The target is a gamma-butyrobetaine hydroxylase-like N-terminal domain-containing protein from Chloroflexota.

Target sequence: MRPTSITADRTKAILTITWDDGETSELPFKLLSDMCPCATCNEERNNPDPLKIIRPRSYELEAINPVGNYAISIMWRGGCRFGIYSWEYLREMADLLRGNASGDG

Starting binder sequence: NPPNPPGTITFKFIPVKLNNYYFLIIIIIDEDGNIHFEFIPLKSEEDEELSEEEFEKFKKEGFKIAEEILQQ

Structure prediction before any mutation:
Amino acid sequence: MRPTSITADRTKAILTITWDDGETSELPFKLLSDMCPCATCNEERNNPDPLKIIRPRSYELEAINPVGNYAISIMWRGGCRFGIYSWEYLREMADLLRGNASGDG
Amino acid sequence: NPPNPPGTITFKFIPVKLNNYYFLIIIIIDEDGNIHFEFIPLKSEEDEELSEEEFEKFKKEGFKIAEEILQQ
């Protein structure tokens, strides 16, 4: 599964992906940042320490670039700068979002 | 093609086959409406080695394709 188009809209704070199977996904910047796949963000998200400091996350897009033929990198202004979002990961996020919004569709 | 709305960045991903080689053309339309191209080899199962000279020739063909798509 590959994108045919990706649009990052700062005003709407949405990443829109059109896939080669004809589906379209809309991923809010909030979701993308909260679920950043980099090791540091993943460790923070999965840290069970009840005393951990939860830093505010940035949802402001600083940069977005292709990474090879398999991913995009996203840098959040004043936040995580190391997220590499594979097509597989983006599609998983999109499918989870649809499942939560719809229930059974 | 219509320009990007203000504050948007668009990527278009166009796989192409040139001779026996597969490539990905990435068209990047930035927030100011400037257009950039990337030309990346896709996986090649049994393709022969590609010289830098041959790659540059394919790259020029790829950019011409990208320009034609944008004029659509």
């Amino acid at each position: 599964m590959r994108p045919t188009s990706i649009t990052a809209d700062r005003t709407k704070a949405i990443l829109t992906i059109t896939w080669d199977d004809g589906e379209t996904s809309e991923l809010p910047f909030k979701l993308l940042s909260d679920m950043c796949p980099c090791a540091t963000c993943n460790e923070e998200r999965n840290n069970p320490d009840p005393l951990k400091i939860i830093r505010p996350r940035s949802y402001e897009l600083e940069a977005i670039n292709p990474v090879g033929n398999y991913a995009i990198s996203i840098m959040w202004r004043g936040g995580c700068r190391f997220g590499i979002y594979s097509w597989e990961y983006l599609r998983e996020m999109a499918d989870l979002l649809r499942g939560n919004a719809s229930g059974d569709g | 093609n219509p320009p990007n709305p203000p504050g948007t960045i668009t990527f278009k991903f166009i796989p192409v086959k040139l001779n026996n080689y597969y490539f990905l053309i990435i068209i990047i339309i930035d927030e100011d409406g400037n257009i950039h191209f990337e030309f990346i080899p896709l996986k090649s199962e049994e393709d022969e080695e590609l010289s830098e000279e041959e790659f540059e020739k394919f790259k020029k063909e790829g950019f011409k394709i990208a320009e034609e798509i944008l004029q659509q």

All structures and outcomes here are computed predictions that no experiment has tested.

Let's talk about E31D/E38N. The binder's loop residue E31 packs and forms a salt bridge with target R10, while E38, on the third strand, grazes target P66. Predicted binding is essentially unchanged, so the starting design remains the incumbent, the best so far. The shorter D31 keeps the salt bridge without the packing, which suggests that this packing is dispensable.

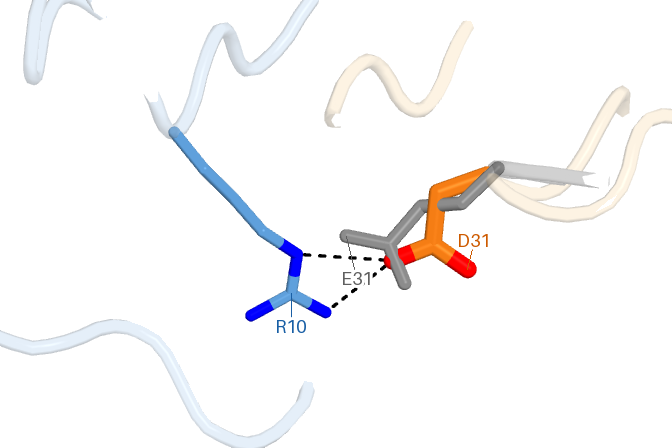
E31D beside target R10, with the old side chain gray, the new one orange and the target blue. Each close-up shows one of several predicted models, with close polar atoms joined by dashes; the text goes by what most predictions agree on, which may be fewer bonds.

Next we evaluate T8F/F11W, on the binder's first strand. T8 brushes target T7, A8 and D9, while F11 makes a backbone hydrogen bond to target I6 and packs against I6, I64, N65 and P66. This design is predicted to bind far more weakly than the incumbent. No reliable pose emerges. Tryptophan may overfill the site, but the two replacements cannot be separated.

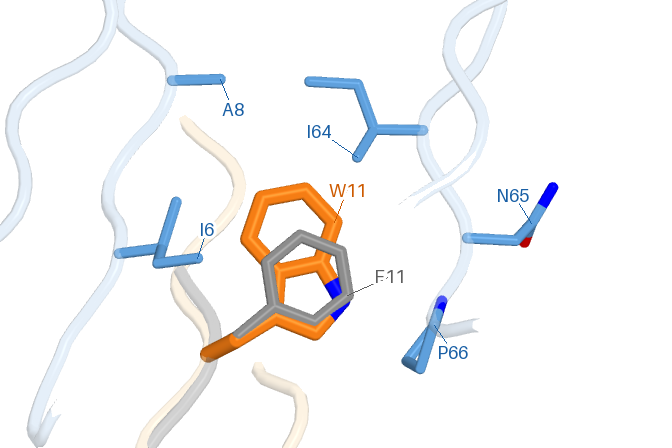
F11W with target I6, A8, I64, N65 and P66.

F11M/L24K changes the same phenylalanine along with L24, a second-strand residue resting on target N69. Its predicted binding underperforms the incumbent's. M11 keeps the backbone bond and trades packing on target I6 for I72. K24 hydrogen-bonds to N69 but brings a positive charge near target R2, and that repulsion may be the cost.

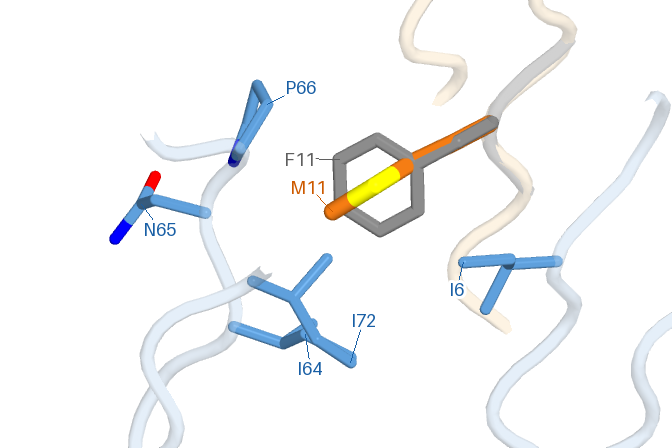
F11M with target I6, I64, N65, P66 and I72.

Consider F11M/E31Y, which pairs the methionine with removal of the acid facing target R10. It makes no real difference to predicted binding. M11 packs as in the previous design, and Y31 leans on R10 without a salt bridge. Methionine seems acceptable, which strengthens the suspicion against K24.

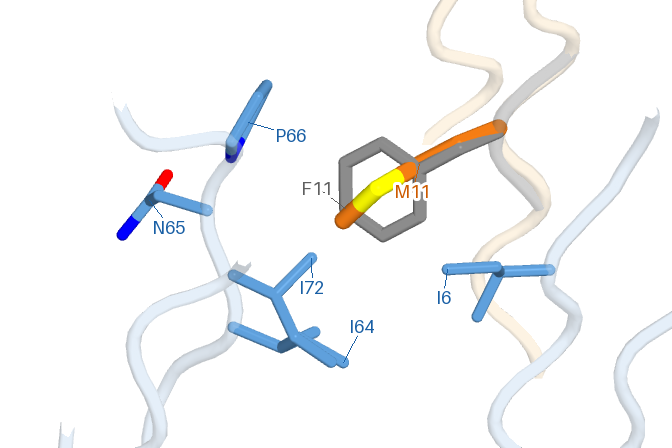
F11M among target I6, I64, N65, P66 and I72.

We now evaluate F11M/I40E, where the binder's third-strand I40 packs on target G68. This design is predicted to bind more strongly and becomes the incumbent, carrying both replacements forward. E40 reaches target G68 and N69, binder P41 gains a backbone hydrogen bond to N69, and binder L24 and L42 gain packing on target R2, although binder T10 loses its hydrogen bond to target T7. Since M11 brought no gain in earlier pairings, E40 plausibly helps seat the third strand against this polar loop.

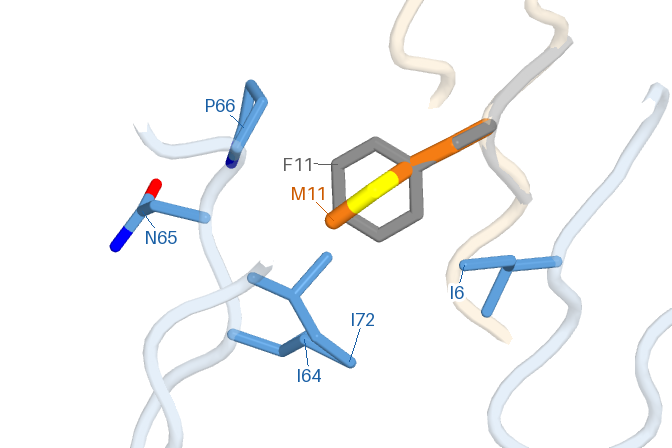
F11M and the surrounding target residues I6, I64, N65, P66 and I72.

T8Q/K12L replaces two first-strand residues that only skim the target, T8 at T7 through D9 and K12 at T4 and S5. Its predicted binding parallels the incumbent's, and neither is kept. Q8 packs on target T7 and D9 and hydrogen-bonds to D9, while L12 stays marginal. An exposed hydrogen bond may gain little because it replaces bonds to water.

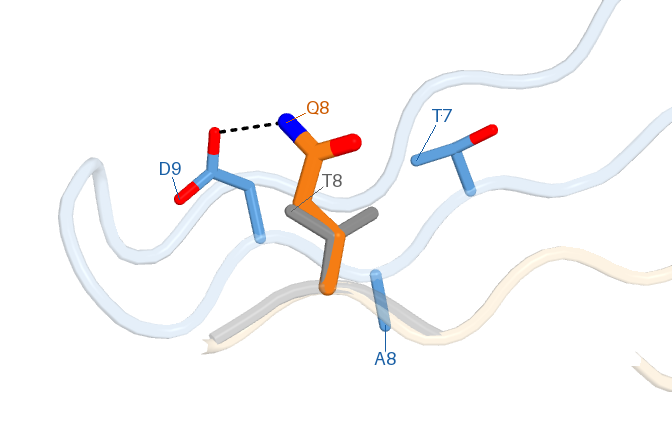
T8Q with target T7, A8 and D9.

Let's turn to E31A/L42F. Binder E31 pairs with target R10, and third-strand L42 packs on target R2 and N69. The pair badly hurts predicted binding. A31 hardly reaches R10, and F42 keeps both contacts, but binder L24 loses R2. Since tyrosine at 31 was tolerated without the salt bridge, the rigid ring at 42 is the likelier cause, perhaps through crowding.

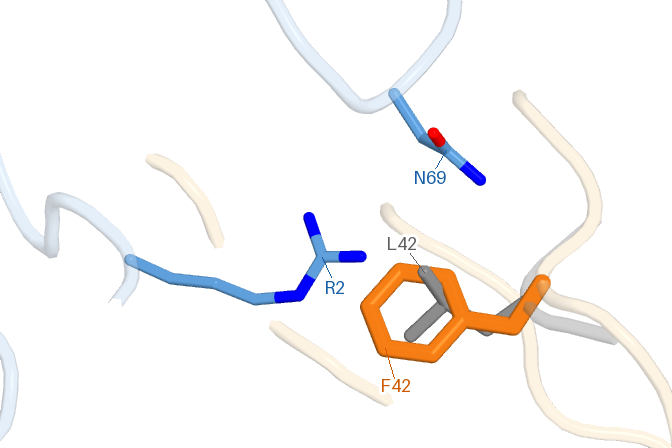
L42F with target R2 and N69.

Now we evaluate P6R/F13I. The binder's loop residue P6 grazes target T11, while first-strand F13 packs on target P3, T4, S5, I6 and W87 and shares a backbone hydrogen bond with T4. This design is expected to bind more weakly than the incumbent. R6 gains a backbone hydrogen bond to T11, and I13 exchanges S5 for R2. Isoleucine may fill the site less well, or the loop may miss proline's rigidity.

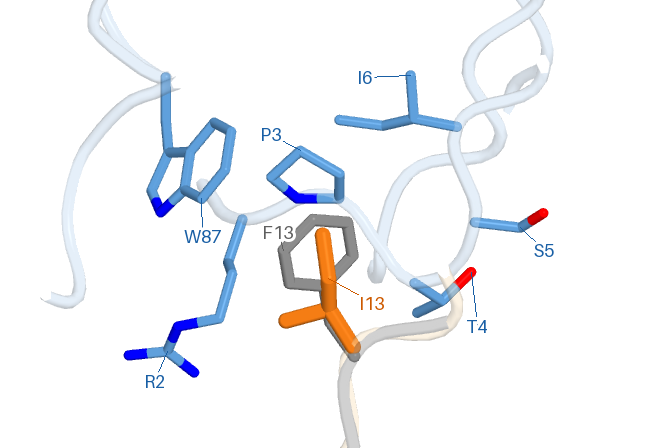
F13I with target R2, P3, T4, S5, I6 and W87.

E31L/E40A removes two binder acids, one paired with target R10 and one lying on target G68 and N69. Its predicted binding is level with the incumbent's. L31 still packs on R10, and A40 retains both loop contacts. Position 40 therefore seems not to need a negative charge, and the earlier gain may owe something to shedding the branched isoleucine.

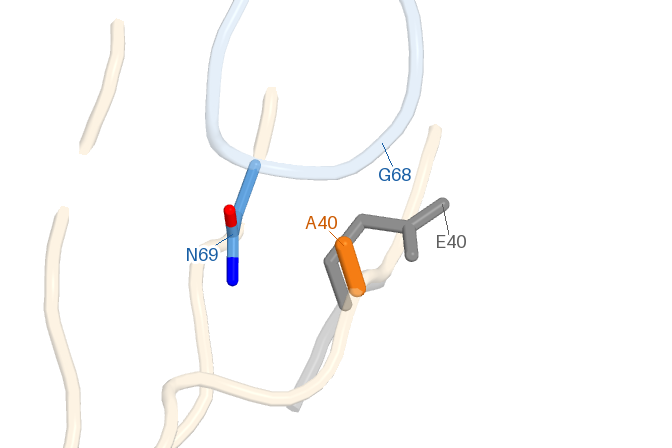
E40A with target G68 and N69.

Let's talk about T8I/M11L. Binder T8 sits lightly by target T7 through D9, and M11 packs on target I64, N65, P66 and I72. Predicted binding hardly moves, so M11 stays. I8 packs on D9, while L11 keeps the backbone bond to target I6 but packs only on P66. A hydrophobic side chain of moderate size may be enough here.

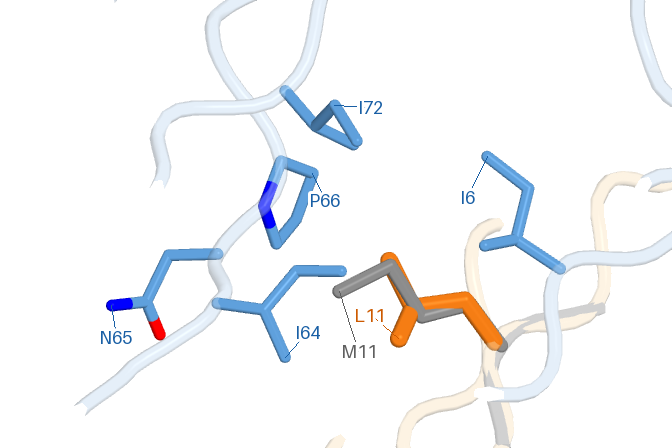
M11L with target I6, I64, N65, P66 and I72.

Next we evaluate I35P/P41F, both on the binder's third strand. I35 has no lasting contact with the target, and P41 hydrogen-bonds through its backbone to target N69. This design is predicted to bind more strongly and becomes the incumbent, with both replacements retained. P35 stays off the interface and F41 keeps the same bond, so the contacts do not explain the gain. Removing a proline from 41 might regularize the strand.

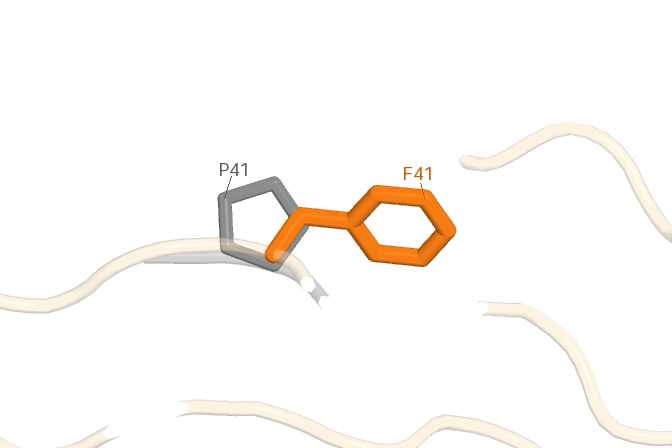
P41F, with no target residue close enough to be drawn.

P15S/E40R alters first-strand P15, which brushes target R2, and E40, which covers target G68 and N69. Its predicted binding falls short of the incumbent's. S15 remains peripheral, and R40 hydrogen-bonds to the G68 backbone but gives up N69. Binder L24 and L42 lose target R2, and binder F13 loses target S5. A long, positive side chain may unsettle this end of the interface, though P15S could contribute.

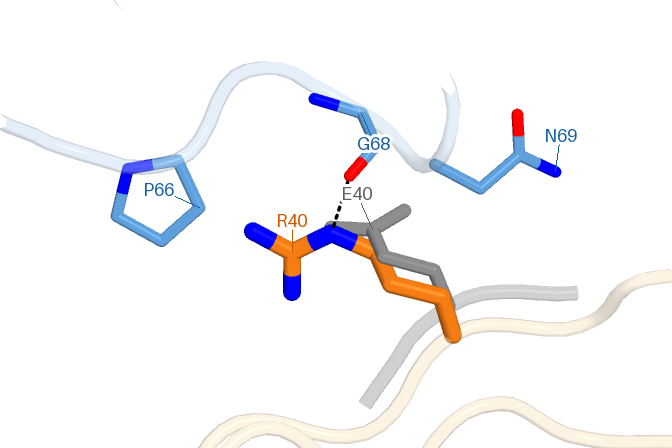
E40R with target P66, G68 and N69.

Consider F41E/L42A. Binder F41 makes the backbone bond to target N69, and L42 packs on N69 and R2. The pair hurts predicted binding. E41 preserves the bond, but A42 scarcely reaches N69, and both it and binder L24 are out of contact with R2. Alanine is probably too small to replace leucine's packing, although losing F41 may also matter.

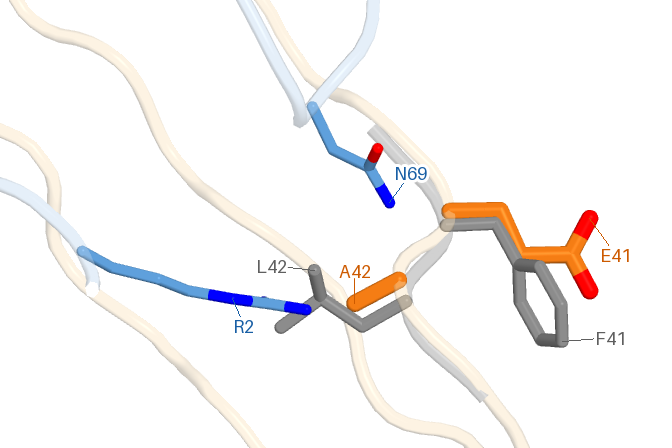
L42A and F41E with target R2 and N69.

We now evaluate E31K/E38N, reversing the charge opposite target R10 and changing the binder residue that grazes target P66. This design is expected to bind about as strongly as the incumbent. K31 makes little contact with R10, N38 stays marginal, and binder G7 loses its backbone bond to R10, while binder T10 gains packing on target T7. The contacts around R10 appear to contribute little.

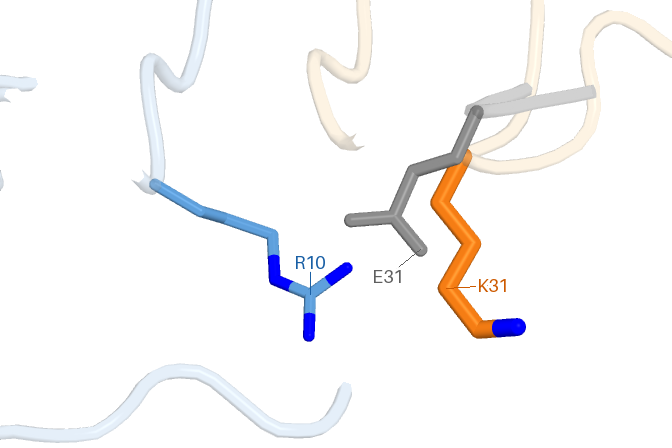
E31K beside target R10.

F13Y/E40W enlarges binder F13, which lies on target P3 through I6 and W87, and binder E40, on target G68 and N69. Its predicted binding underperforms the incumbent's. Y13 loses S5, and although W40 keeps both contacts, binder F41 loses its bond to N69 and binder M11 loses target I72. Bulk at 40 may displace the strand, or tyrosine's hydroxyl may suit the largely nonpolar site poorly.

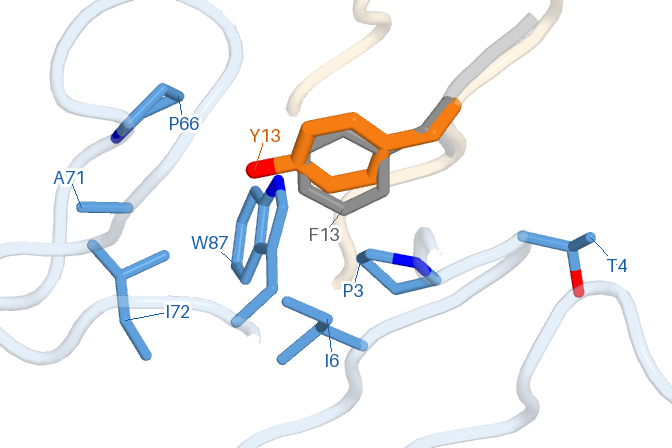
F13Y with target P3, T4, I6, P66, A71, I72 and W87.

Let's look at P6A/E31R, in the binder loops that graze target T11 and pair with target R10. Predicted binding stays about the same. A6 brushes both residues, R31 puts like charges close together, and binder G7 again loses its bond to R10. Exposure to water probably softens the repulsion. Proline at 6 also appears dispensable.

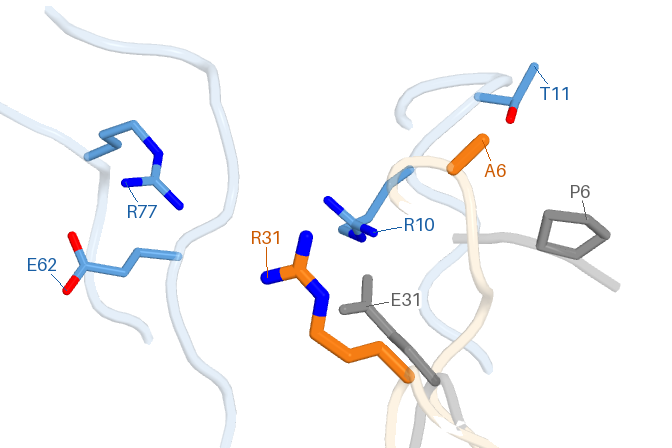
E31R and P6A with target R10, T11, E62 and R77.

We next evaluate F13I/I26F. Binder F13 covers target P3 through I6 and W87, and second-strand I26 packs on target P66. This design is predicted to bind about as well as the incumbent, which stays. I13 loses S5, while F26 reaches W87 as well as P66. Binder M11 trades target I64 and N65 for I6, binder T10 gains target T7, and binder L42 loses target R2. F13I fared worse alongside P6R, so the new ring may fill space that isoleucine leaves, unless R6 caused that earlier loss.

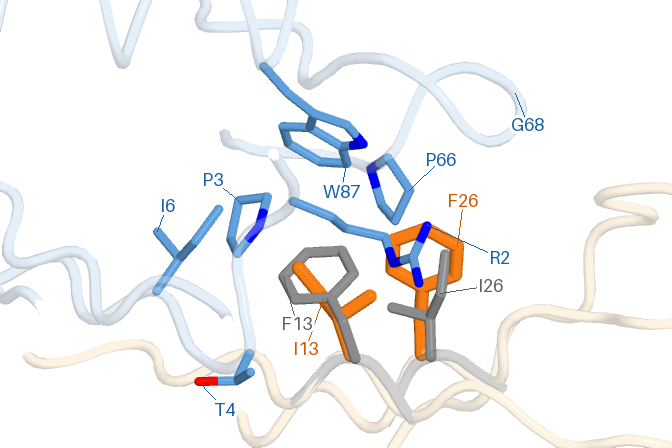
F13I and I26F with target R2, P3, T4, I6, P66, G68 and W87.

The best design overall carries F11M/I35P/I40E/P41F and is predicted to bind better than the start, with a confidently modelled interface.

Final binder sequence: NPPNPPGTITMKFIPVKLNNYYFLIIIIIDEDGNPHFEFEFLKSEEDEELSEEEFEKFKKEGFKIAEEILQQ

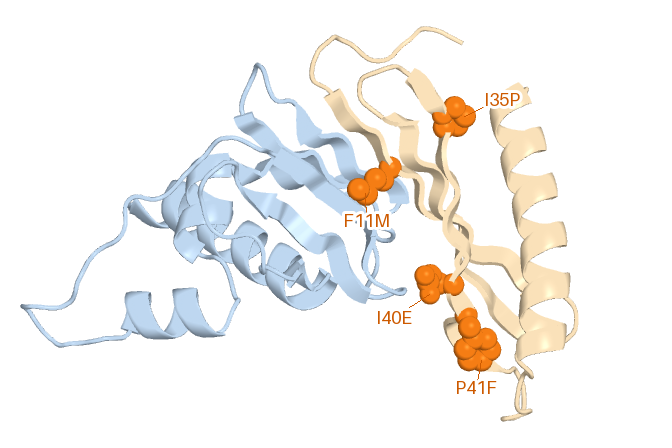
The whole final complex, with the target pale blue, the binder pale orange and the side chains that differ from the start as orange spheres.

The predictions favor a binder strand that pairs with the target's T4 to A8 backbone through positions 9, 11 and 13, backed by hydrophobic packing. Binder I9 meets target I64, and I26 and I28 meet target P66. Position 11 accepts methionine, leucine or phenylalanine, while position 13 favors phenylalanine against target P3, I6 and W87, or isoleucine when F26 accompanies it.

Around target R2, G68 and N69, the predictions favor leucine at binder positions 24 and 42, glutamate or alanine at 40, and a backbone bond from 41, best with F41 and P35 together. Position 31 tolerates varied chemistry despite its salt bridge. The replacements to avoid, each implicated only as part of a pair, are tryptophan at 11 with phenylalanine at 8, tyrosine at 13, lysine at 24, arginine or tryptophan at 40, and phenylalanine or alanine at 42.